# Substitutions in a nanobody against the heme-degrading monooxygenase HmoA

The starting design is a nanobody modelled against a mostly helical patch of HmoA, a bacterial heme-degrading monooxygenase. All structures and binding outcomes here are computed predictions, and none comes from an experiment.

Target sequence: MVLEVADLRAADGGGEAFESTIRHGLDAVLSTSRGFVGYQLRRSVESPDRYLLMIEWASVEDHTVGFRESAAYEQWSAIVRPVFRGAPNVEHFALRASSTSER

Starting nanobody: QVQLQESGGGLVQPGGSLRLSCAASGFTISRYDMYWVRQAPEKGLEWVSTITWKEGTKYYKDSVKGRFTVSRDNAKNTLYLQMNSLKPEDAAQYYCAAFVKRYGEEHMYRGQGTQVTVSS

Predicted structure:
């Protein structure tokens, strides 16, 4: 299990239209992406045009080889590219520790 | 100097049709993916449709699929959006866009837009 973190900038400053386009791009490819576990989209409080798209994959190879070399990646790119300001910065993280707080 | 100029917007009734045009200059549209995006008041920039440069594969936002058709005429260097069965939620300023490589870097270019108004 690895976490992909994509650092995104919304061309329009952010909001529902940007978020809807990102959700549409993800929904359009989710059923065909082997190794996809789930995602979170988080908006920066300090910089409202900045988002982190966090995607959990079963392995790095499922993302970097399986998805990135697929028709699903082409479809994702064709949907979301015009709403980004510049190219996303993408990195992968391994889980090393976690905890759950009760409320 | 890369330029995109949209036209063909206007006022239509619900269920009506419009054909938008995007005349491109300064680059050859057959070598670039071309996009339609739109922006309504108090909404951000929304993706509508894409046509890919090499294979001409067409992608649509779900809410317009079956009603809108993107196309291009490479000889006229012009992109089109045929919009049928228009709904009030389609009212927006429509823009065409492309990422064109200049000096080794891609830059997004977008026209001034054309207004589509749908009202009863």
């Amino acid at each position: 299990m690895v976490l992909e973190v994509a650092d995104l900038r919304a061309a329009d400053g952010g909001g529902e239209a940007f978020e809807s386009t990102i959700r549409h791009g993800l929904d359009a490819v989710l059923s065909t992406s082997r190794g996809f576990v789930g995602y979170q989209l988080r908006r920066s409080v300090e910089s409202p045009d900045r988002y982190l798209l966090m995607i959990e994959w079963a392995s790095v190879e499922d993302h970097t080889v399986g998805f990135r070399e697929s028709a699903a990646y082409e479809q994702w790119s064709a949907i979301v590219r015009p709403v980004f300001r510049g190219a996303p910065n993408v990195e992968h993280f391994a889980l090393r520790a976690s905890s759950t707080s009760e409320r | 100097q890369v330029q995109l100029q949209e036209s063909g917007g206007g006022l239509v009734q619900p269920g009506g049709s419009l054909r938008l045009s995007c005349a491109a200059s300064g680059f050859t549209i057959s070598r670039y993916d071309m996009y339609w995006v739109r922006q309504a008041p108090e909404k951000g920039l929304e993706w509508v449709s894409t046509i890919t440069w090499k294979e001409g594969t067409k992608y649509y936002k779900d809410s317009v699929k079956g009603r809108f058709t993107v196309s291009r005429d490479n000889a006229k260097n012009t992109l089109y959006l045929q919009m049928n069965s228009l709904k009030p939620e389609d009212a927006a300023q429509y823009y065409c866009a492309a990422f064109v490589k200049r000096y080794g870097e891609e830059h997004m270019y977008r026209g001034q837009g054309t207004q589509v108004t749908v009202s009863s």

Residues are numbered sequentially along each chain, not by an antibody scheme.

The nanobody uses both its framework and its CDR loops. Its Tyr35, Val37, Trp47 and Phe99 gather around target Pro82, with Trp47 also reaching target His24 and Ile79. Binder Tyr35, Thr50 and Tyr59 cover target Ala78, and Thr50 hydrogen-bonds to that residue's backbone. Binder Glu106 forms a salt bridge with target Arg81, while binder Leu45 makes a backbone hydrogen bond to target Asp12.

Each step is compared with the reference, the best design so far, which at first is this starting nanobody.

## Step 1: T52Y, Y59A and F99E

Together, T52Y, Y59A and F99E are predicted to weaken binding greatly. In the reference, binder Tyr59 lies against target Gln75 and Ala78, binder Phe99 rests on target Arg81 and Pro82, and binder Thr52 has no stable contact. The variant cannot be placed reliably on HmoA. Losing both aromatic rings is a plausible cause, though no substitution is isolated.

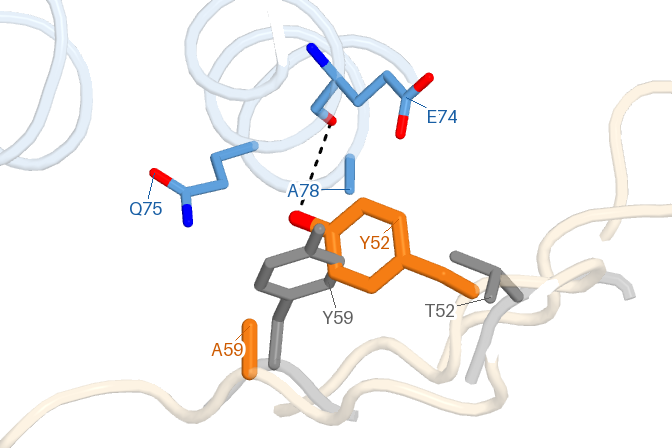
Binder T52Y and Y59A near target Glu74, Gln75 and Ala78, with old side chains in gray, new ones in orange and target residues in blue. Throughout, dashed lines are the polar contacts of just the one model drawn; the description keeps to bonds found in a majority of the models.

## Step 2: Y35Q

Y35Q alone is expected to reduce affinity sharply. The binder's CDR1 tyrosine covers target Ala78 and Pro82, and with glutamine no dependable binding arrangement emerges. Aromatic rings stack well against proline, so a flexible polar amide is probably a poor replacement.

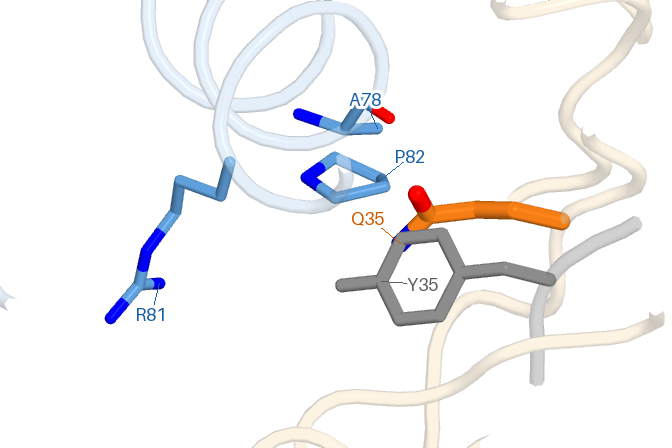
Binder Y35Q beside target Ala78, Arg81 and Pro82.

## Step 3: Y35F, T50V and Y59N

Predicted binding is much weaker with Y35F, T50V and Y59N. All three original residues touch target Ala78, and the variant's position is uncertain. Phenylalanine keeps the ring without its hydroxyl, valine cannot make threonine's side-chain hydrogen bond, and asparagine offers less surface than tyrosine. Any of these could matter.

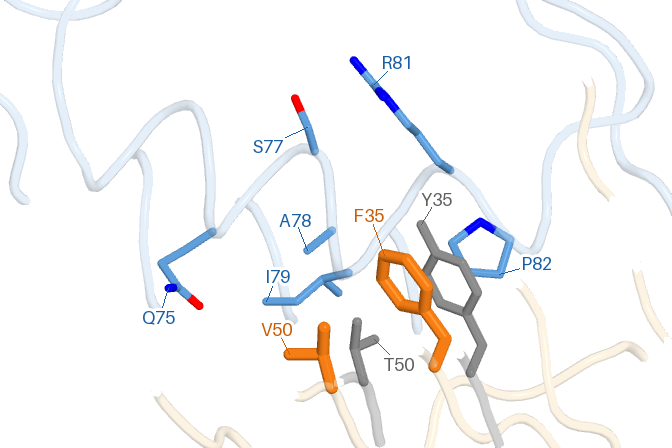
Binder Y35F and T50V with target Gln75, Ser77, Ala78, Ile79, Arg81 and Pro82.

## Step 4: M108A

M108A is predicted to strengthen binding. Met108, in the binder's CDR3, only grazes target Pro82, and alanine makes no lasting contact. The gains appear elsewhere: binder Tyr35 reaches target Arg81, and target Glu74 acquires a contact with binder Thr52 and a hydrogen bond from binder Tyr59. Removing bulk may let the whole face settle more closely. This variant becomes the reference.

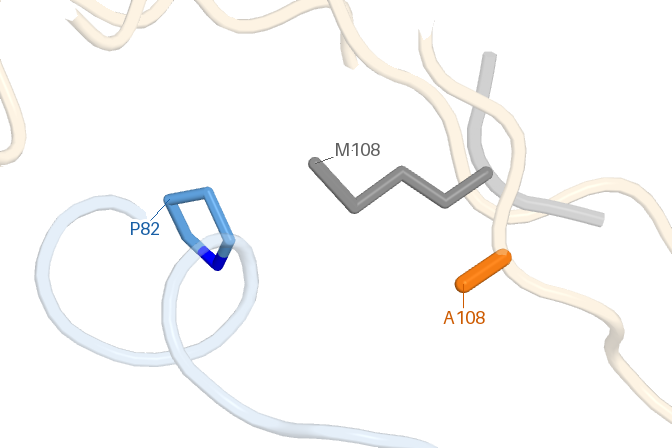
Binder M108A next to target Pro82.

## Step 5: T52A

With T52A, affinity is expected to fall. The smaller CDR2 side chain loses threonine's contact with target Glu74, and the hydrogen bond from binder Tyr59 to that glutamate also disappears. In this background, threonine seems to help hold the loop against the helix.

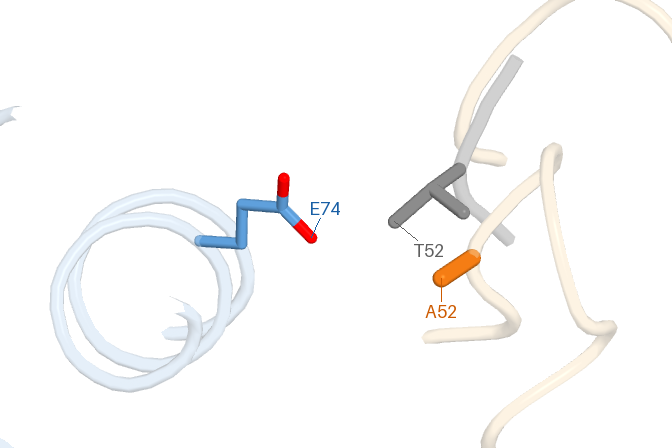
Binder T52A next to target Glu74.

## Step 6: T52R and H107N

The pair T52R and H107N is predicted to weaken binding. Binder Arg52 forms a salt bridge with target Glu74, and binder Trp47 picks up target Thr21. However, binder Tyr59 loses its hydrogen bond to that glutamate, and binder Tyr35 leaves target Arg81. Binder position 107 has no stable contact either way. The new charge pair may not repay what is displaced.

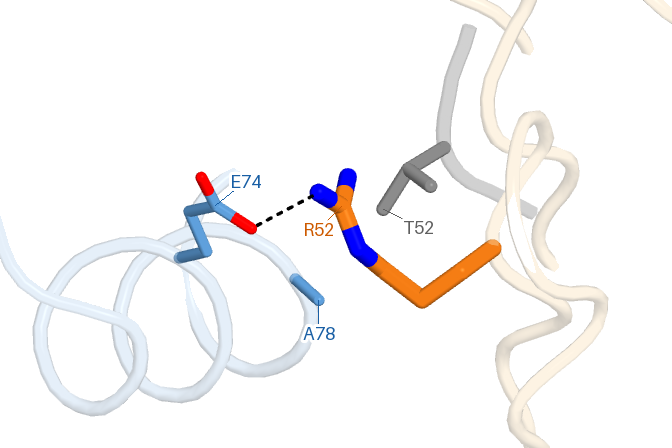
Binder T52R with target Glu74 and Ala78.

## Step 7: T50L

A large loss of affinity is expected from T50L. Binder Thr50 sits against target Ala78 and hydrogen-bonds to its backbone, whereas the leucine variant has no trustworthy placement. Leucine lacks the hydroxyl and is bulkier, so it likely both removes the bond and crowds the helix.

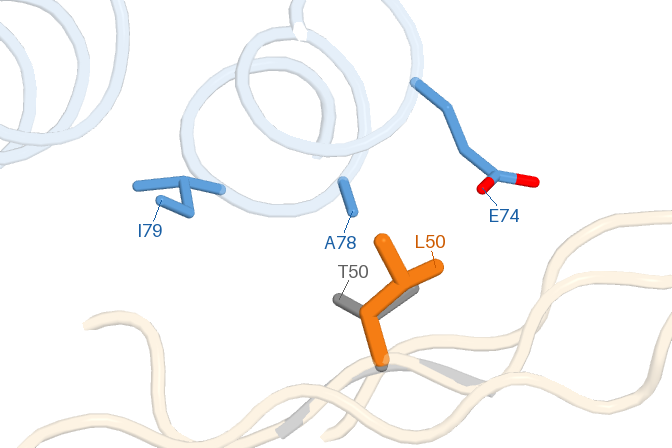
Binder T50L, overlaid on the earlier design's pose, with target Glu74, Ala78 and Ile79.

## Step 8: Y59W

Y59W is expected to reduce affinity. Tryptophan keeps tyrosine's contacts with target Gln75 and Ala78, but merely touches target Glu74, where tyrosine makes a hydrogen bond. A larger ring apparently cannot make up for a hydroxyl well placed to meet the glutamate.

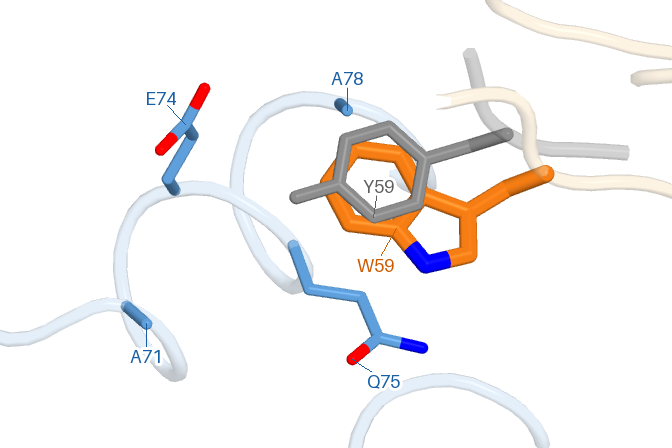
Binder Y59W among target Ala71, Glu74, Gln75 and Ala78.

## Step 9: Y35L and E106D

Combining Y35L with E106D is predicted to weaken binding severely. In the reference, binder Tyr35 spans target Ala78, Arg81 and Pro82, and binder Glu106 pairs with that arginine. The variant yields no reliable complex. Leucine gives up the flat ring, and aspartate keeps the charge with less reach, so either may contribute.

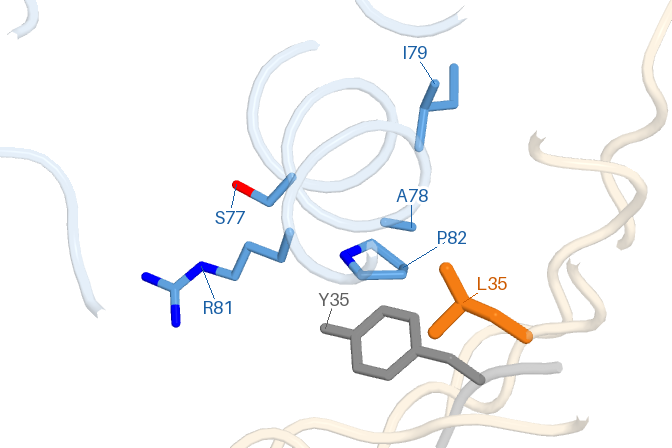
Binder Y35L facing target Ser77, Ala78, Ile79, Arg81 and Pro82.

## Step 10: Y35I and T50V

Modelled affinity drops steeply with Y35I and T50V. They remove the ring over target Pro82 and the hydroxyl that bonds to the backbone of target Ala78, and the nanobody no longer finds a clear position. Both replacements are hydrophobic, which suggests that nonpolar character alone is not enough here.

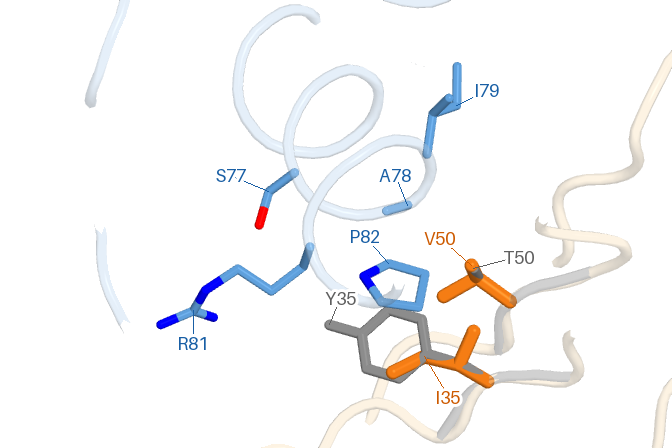
Binder Y35I and T50V, superimposed on the earlier design's pose, with target Ser77, Ala78, Ile79, Arg81 and Pro82.

## Step 11: T50L and T52S

T50L with T52S is expected to reduce affinity greatly. The original threonines contact target Ala78 and Glu74, respectively, while the variant's contacts cannot be assigned with confidence. T50L already fares very poorly alone in step 7, and a smaller residue nearby does not rescue it.

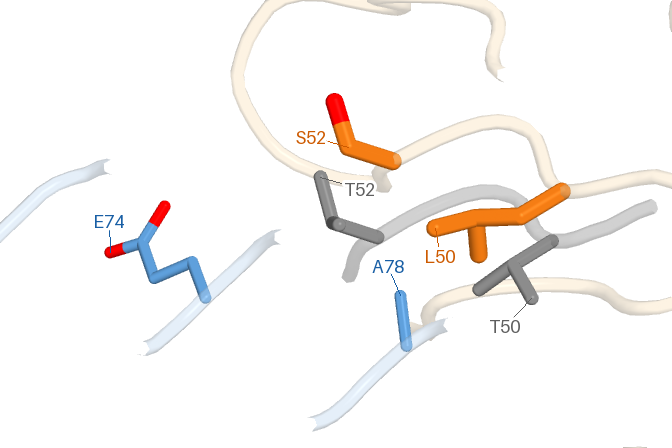
Binder T50L and T52S near target Glu74 and Ala78.

## Step 12: Y59M

Weaker binding is predicted for Y59M. Methionine still meets target Gln75 and Ala78 and adds target Ile79, but the hydrogen bond to target Glu74 is gone. Binder Tyr35, Trp47 and Thr52 also lose target Arg81, Pro82 and Glu74, respectively. As with tryptophan, nonpolar contact seems unable to replace tyrosine's polar anchor.

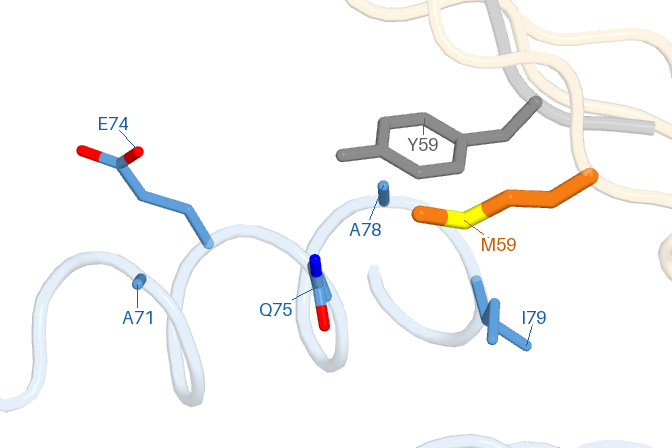
Binder Y59M among target Ala71, Glu74, Gln75, Ala78 and Ile79.

## Step 13: E55Y and R102I

E55Y and R102I together are expected to enhance affinity. Each removes a charge, in CDR2 and CDR3 respectively, yet neither position contacts HmoA consistently before or after. Binder Phe99 gains contacts with target loop residues Phe84 and Gly86. An indirect shift of CDR3 is possible, but the contacts do not show which substitution is responsible. Both join M108A in the reference.

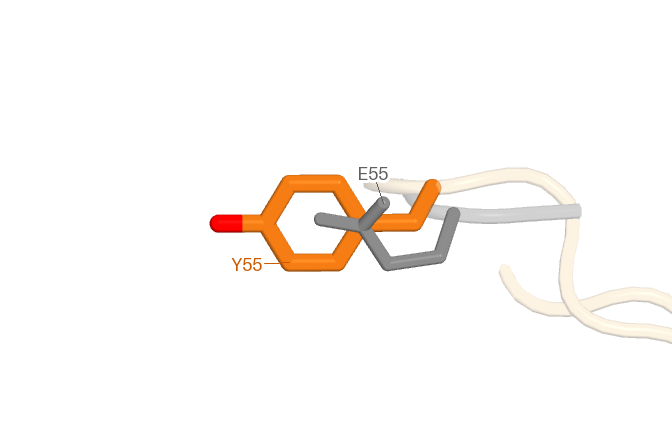
Binder E55Y, with no target residue near enough to be drawn.

## Step 14: Y35L, F99M and E106R

Y35L, F99M and E106R are predicted to weaken binding markedly. All three original residues engage target Arg81, and the variant has no well-defined bound position. Both rings are lost, and the arginine's negative partner becomes a positive residue that could repel it. These effects cannot be separated.

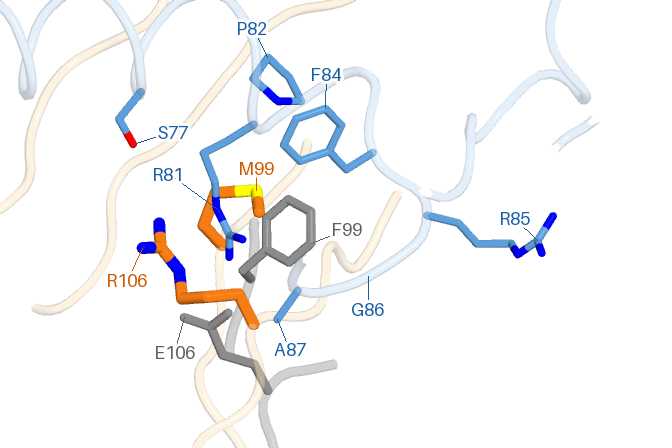
Binder F99M and E106R, laid over the earlier design's pose, with target residues including Arg81, Pro82, Phe84 and Gly86.

## Step 15: T52R, W53K and Y55G

Much lower affinity is expected from T52R, W53K and Y55G. Binder Arg52 again pairs with target Glu74, while binder positions 53 and 55 remain without stable contacts. Binder Trp47 gains target His24 but loses target Pro82 and a hydrogen bond it makes in the reference to the backbone of target Ala78. Binder Phe99 picks up the proline, and binder Tyr35 loses target Arg81. Remodelling CDR2 appears to shift the central aromatics unfavorably.

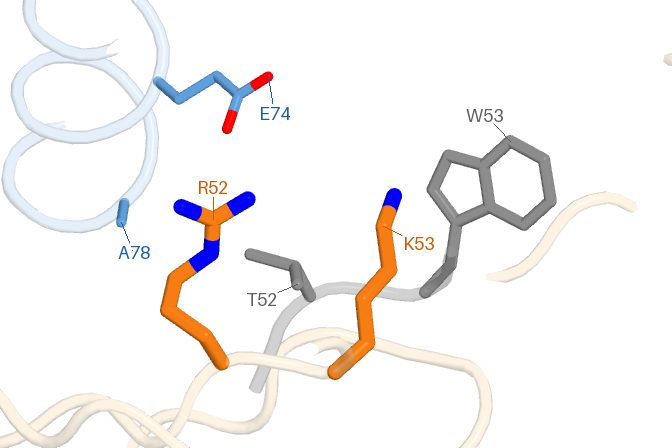
Binder T52R and W53K with target Glu74 and Ala78.

## Step 16: T52R, T57K and V100I

The combination of T52R, T57K and V100I is predicted to weaken binding greatly. Target Glu74 gains a salt bridge with binder Arg52, but loses its faint contact with binder position 57 and both its packing and its hydrogen bond with binder Tyr59. Binder Trp47 also loses its bond to target Ala78, although binder Phe99 gains target Pro82. Binder position 100 stays unengaged. The arginine may be competing with the tyrosine for the glutamate.

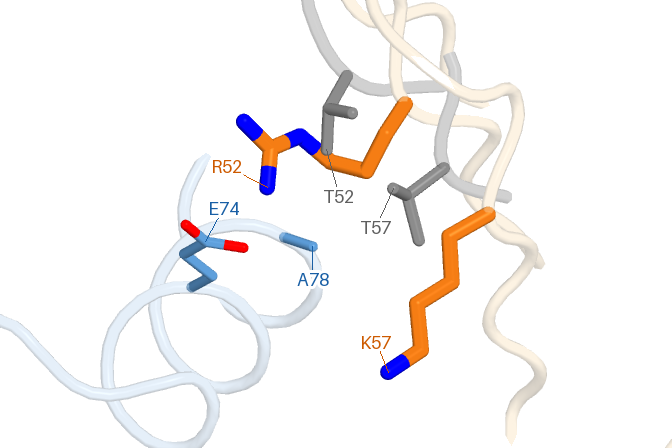
Binder T52R and T57K near target Glu74 and Ala78.

## Step 17: I29V, T52A and Y103R

Stronger binding is predicted with I29V, T52A and Y103R. Binder Ala52 keeps the contact with target Glu74, unlike in step 5, and binder Tyr59 keeps its hydrogen bond. Binder positions 29 and 103 have no regular contact before or after, and binder Tyr35 loses target Arg81. The contacts do not explain the gain, though alanine's effect seems to depend on the surrounding sequence. All three substitutions enter the reference.

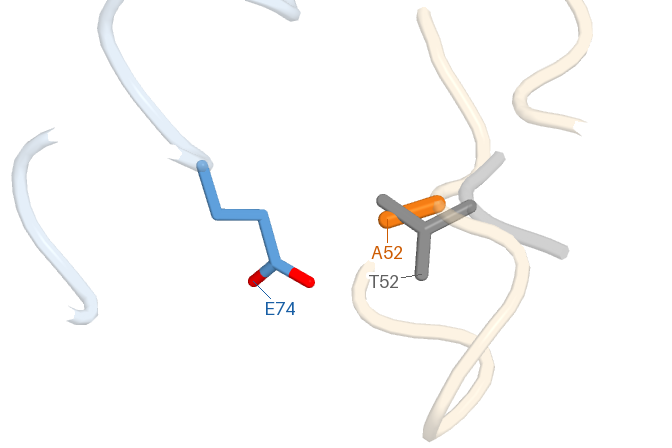
Binder T52A beside target Glu74.

## Step 18: T57Y, Y59N and F99V

T57Y, Y59N and F99V are expected to reduce affinity sharply. In the reference, binder Thr57 just brushes target Glu74, binder Tyr59 holds target Glu74, Gln75 and Ala78, and binder Phe99 lies across target Arg81, Phe84, Gly86 and Ala87. No convincing complex emerges for the variant. A new ring at the edge probably cannot offset the loss of those within the interface.

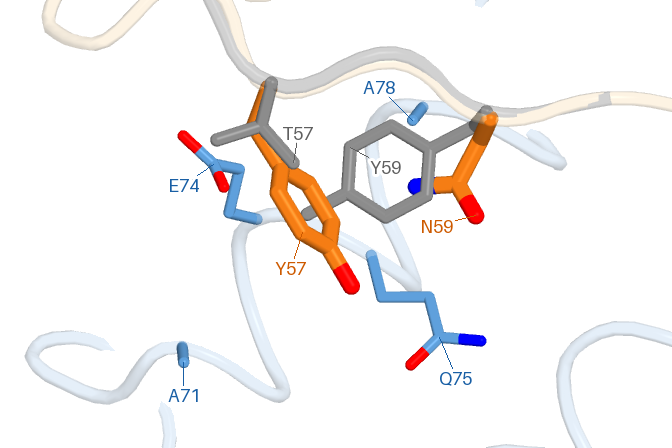
Binder Y59N and T57Y, overlaid on the earlier design's pose, with target Ala71, Glu74, Gln75 and Ala78.

## Step 19: A52R and H107T

Predicted binding is far weaker with A52R and H107T. Like alanine, binder Arg52 touches target Glu74, here without a salt bridge, while binder Tyr59 loses both its hydrogen bond and its packing with that residue. Binder position 107 remains without a stable contact. The long arginine again seems to disturb the tyrosine, although H107T may contribute.

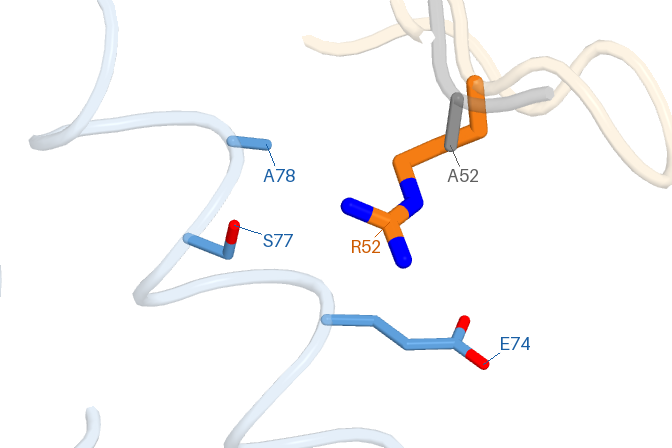
Binder A52R with target Glu74, Ser77 and Ala78.

## The final design

The best design is the reference from step 17, carrying I29V, T52A, E55Y, R102I, Y103R and M108A. It is predicted to bind much more strongly than the starting nanobody, and its interface is modelled with confidence.

Final nanobody: QVQLQESGGGLVQPGGSLRLSCAASGFTVSRYDMYWVRQAPEKGLEWVSTIAWKYGTKYYKDSVKGRFTVSRDNAKNTLYLQMNSLKPEDAAQYYCAAFVKIRGEEHAYRGQGTQVTVSS

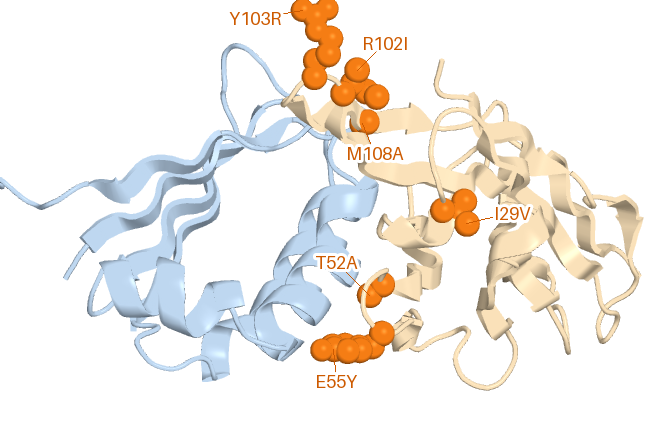
The whole final complex, with HmoA in pale blue, the nanobody in pale orange and side chains that differ from the start as orange spheres.

## What HmoA wants from a binder

The predictions favor an aromatic, hydrophobic face over target Ala78 to Pro82, secured by well-placed polar groups. Binder Tyr35, Val37 and Trp47 surround the proline. Binder position 50 suits a small hydroxyl-bearing threonine, which joins Trp47 in bonding to the backbone of target Ala78. At binder position 59, tyrosine outperforms tryptophan and methionine, probably because it both covers the helix and hydrogen-bonds to target Glu74.

The favored design also keeps binder Leu45 against target Asp12, aromatic binder Phe99 against target Arg81 and the following loop, and acidic binder Glu106 paired with that arginine. Support here is less direct, since the leucine is never varied and the other two change only alongside other substitutions.

The predictions argue against removing the central rings or putting a nonpolar side chain at binder position 50. They also favor a small residue at binder position 52, threonine or alanine depending on context: every combination with arginine there fares worse, even when it forms a salt bridge. The predicted gains come from substitutions around the edge of the interface or outside it, with the central side chains left intact.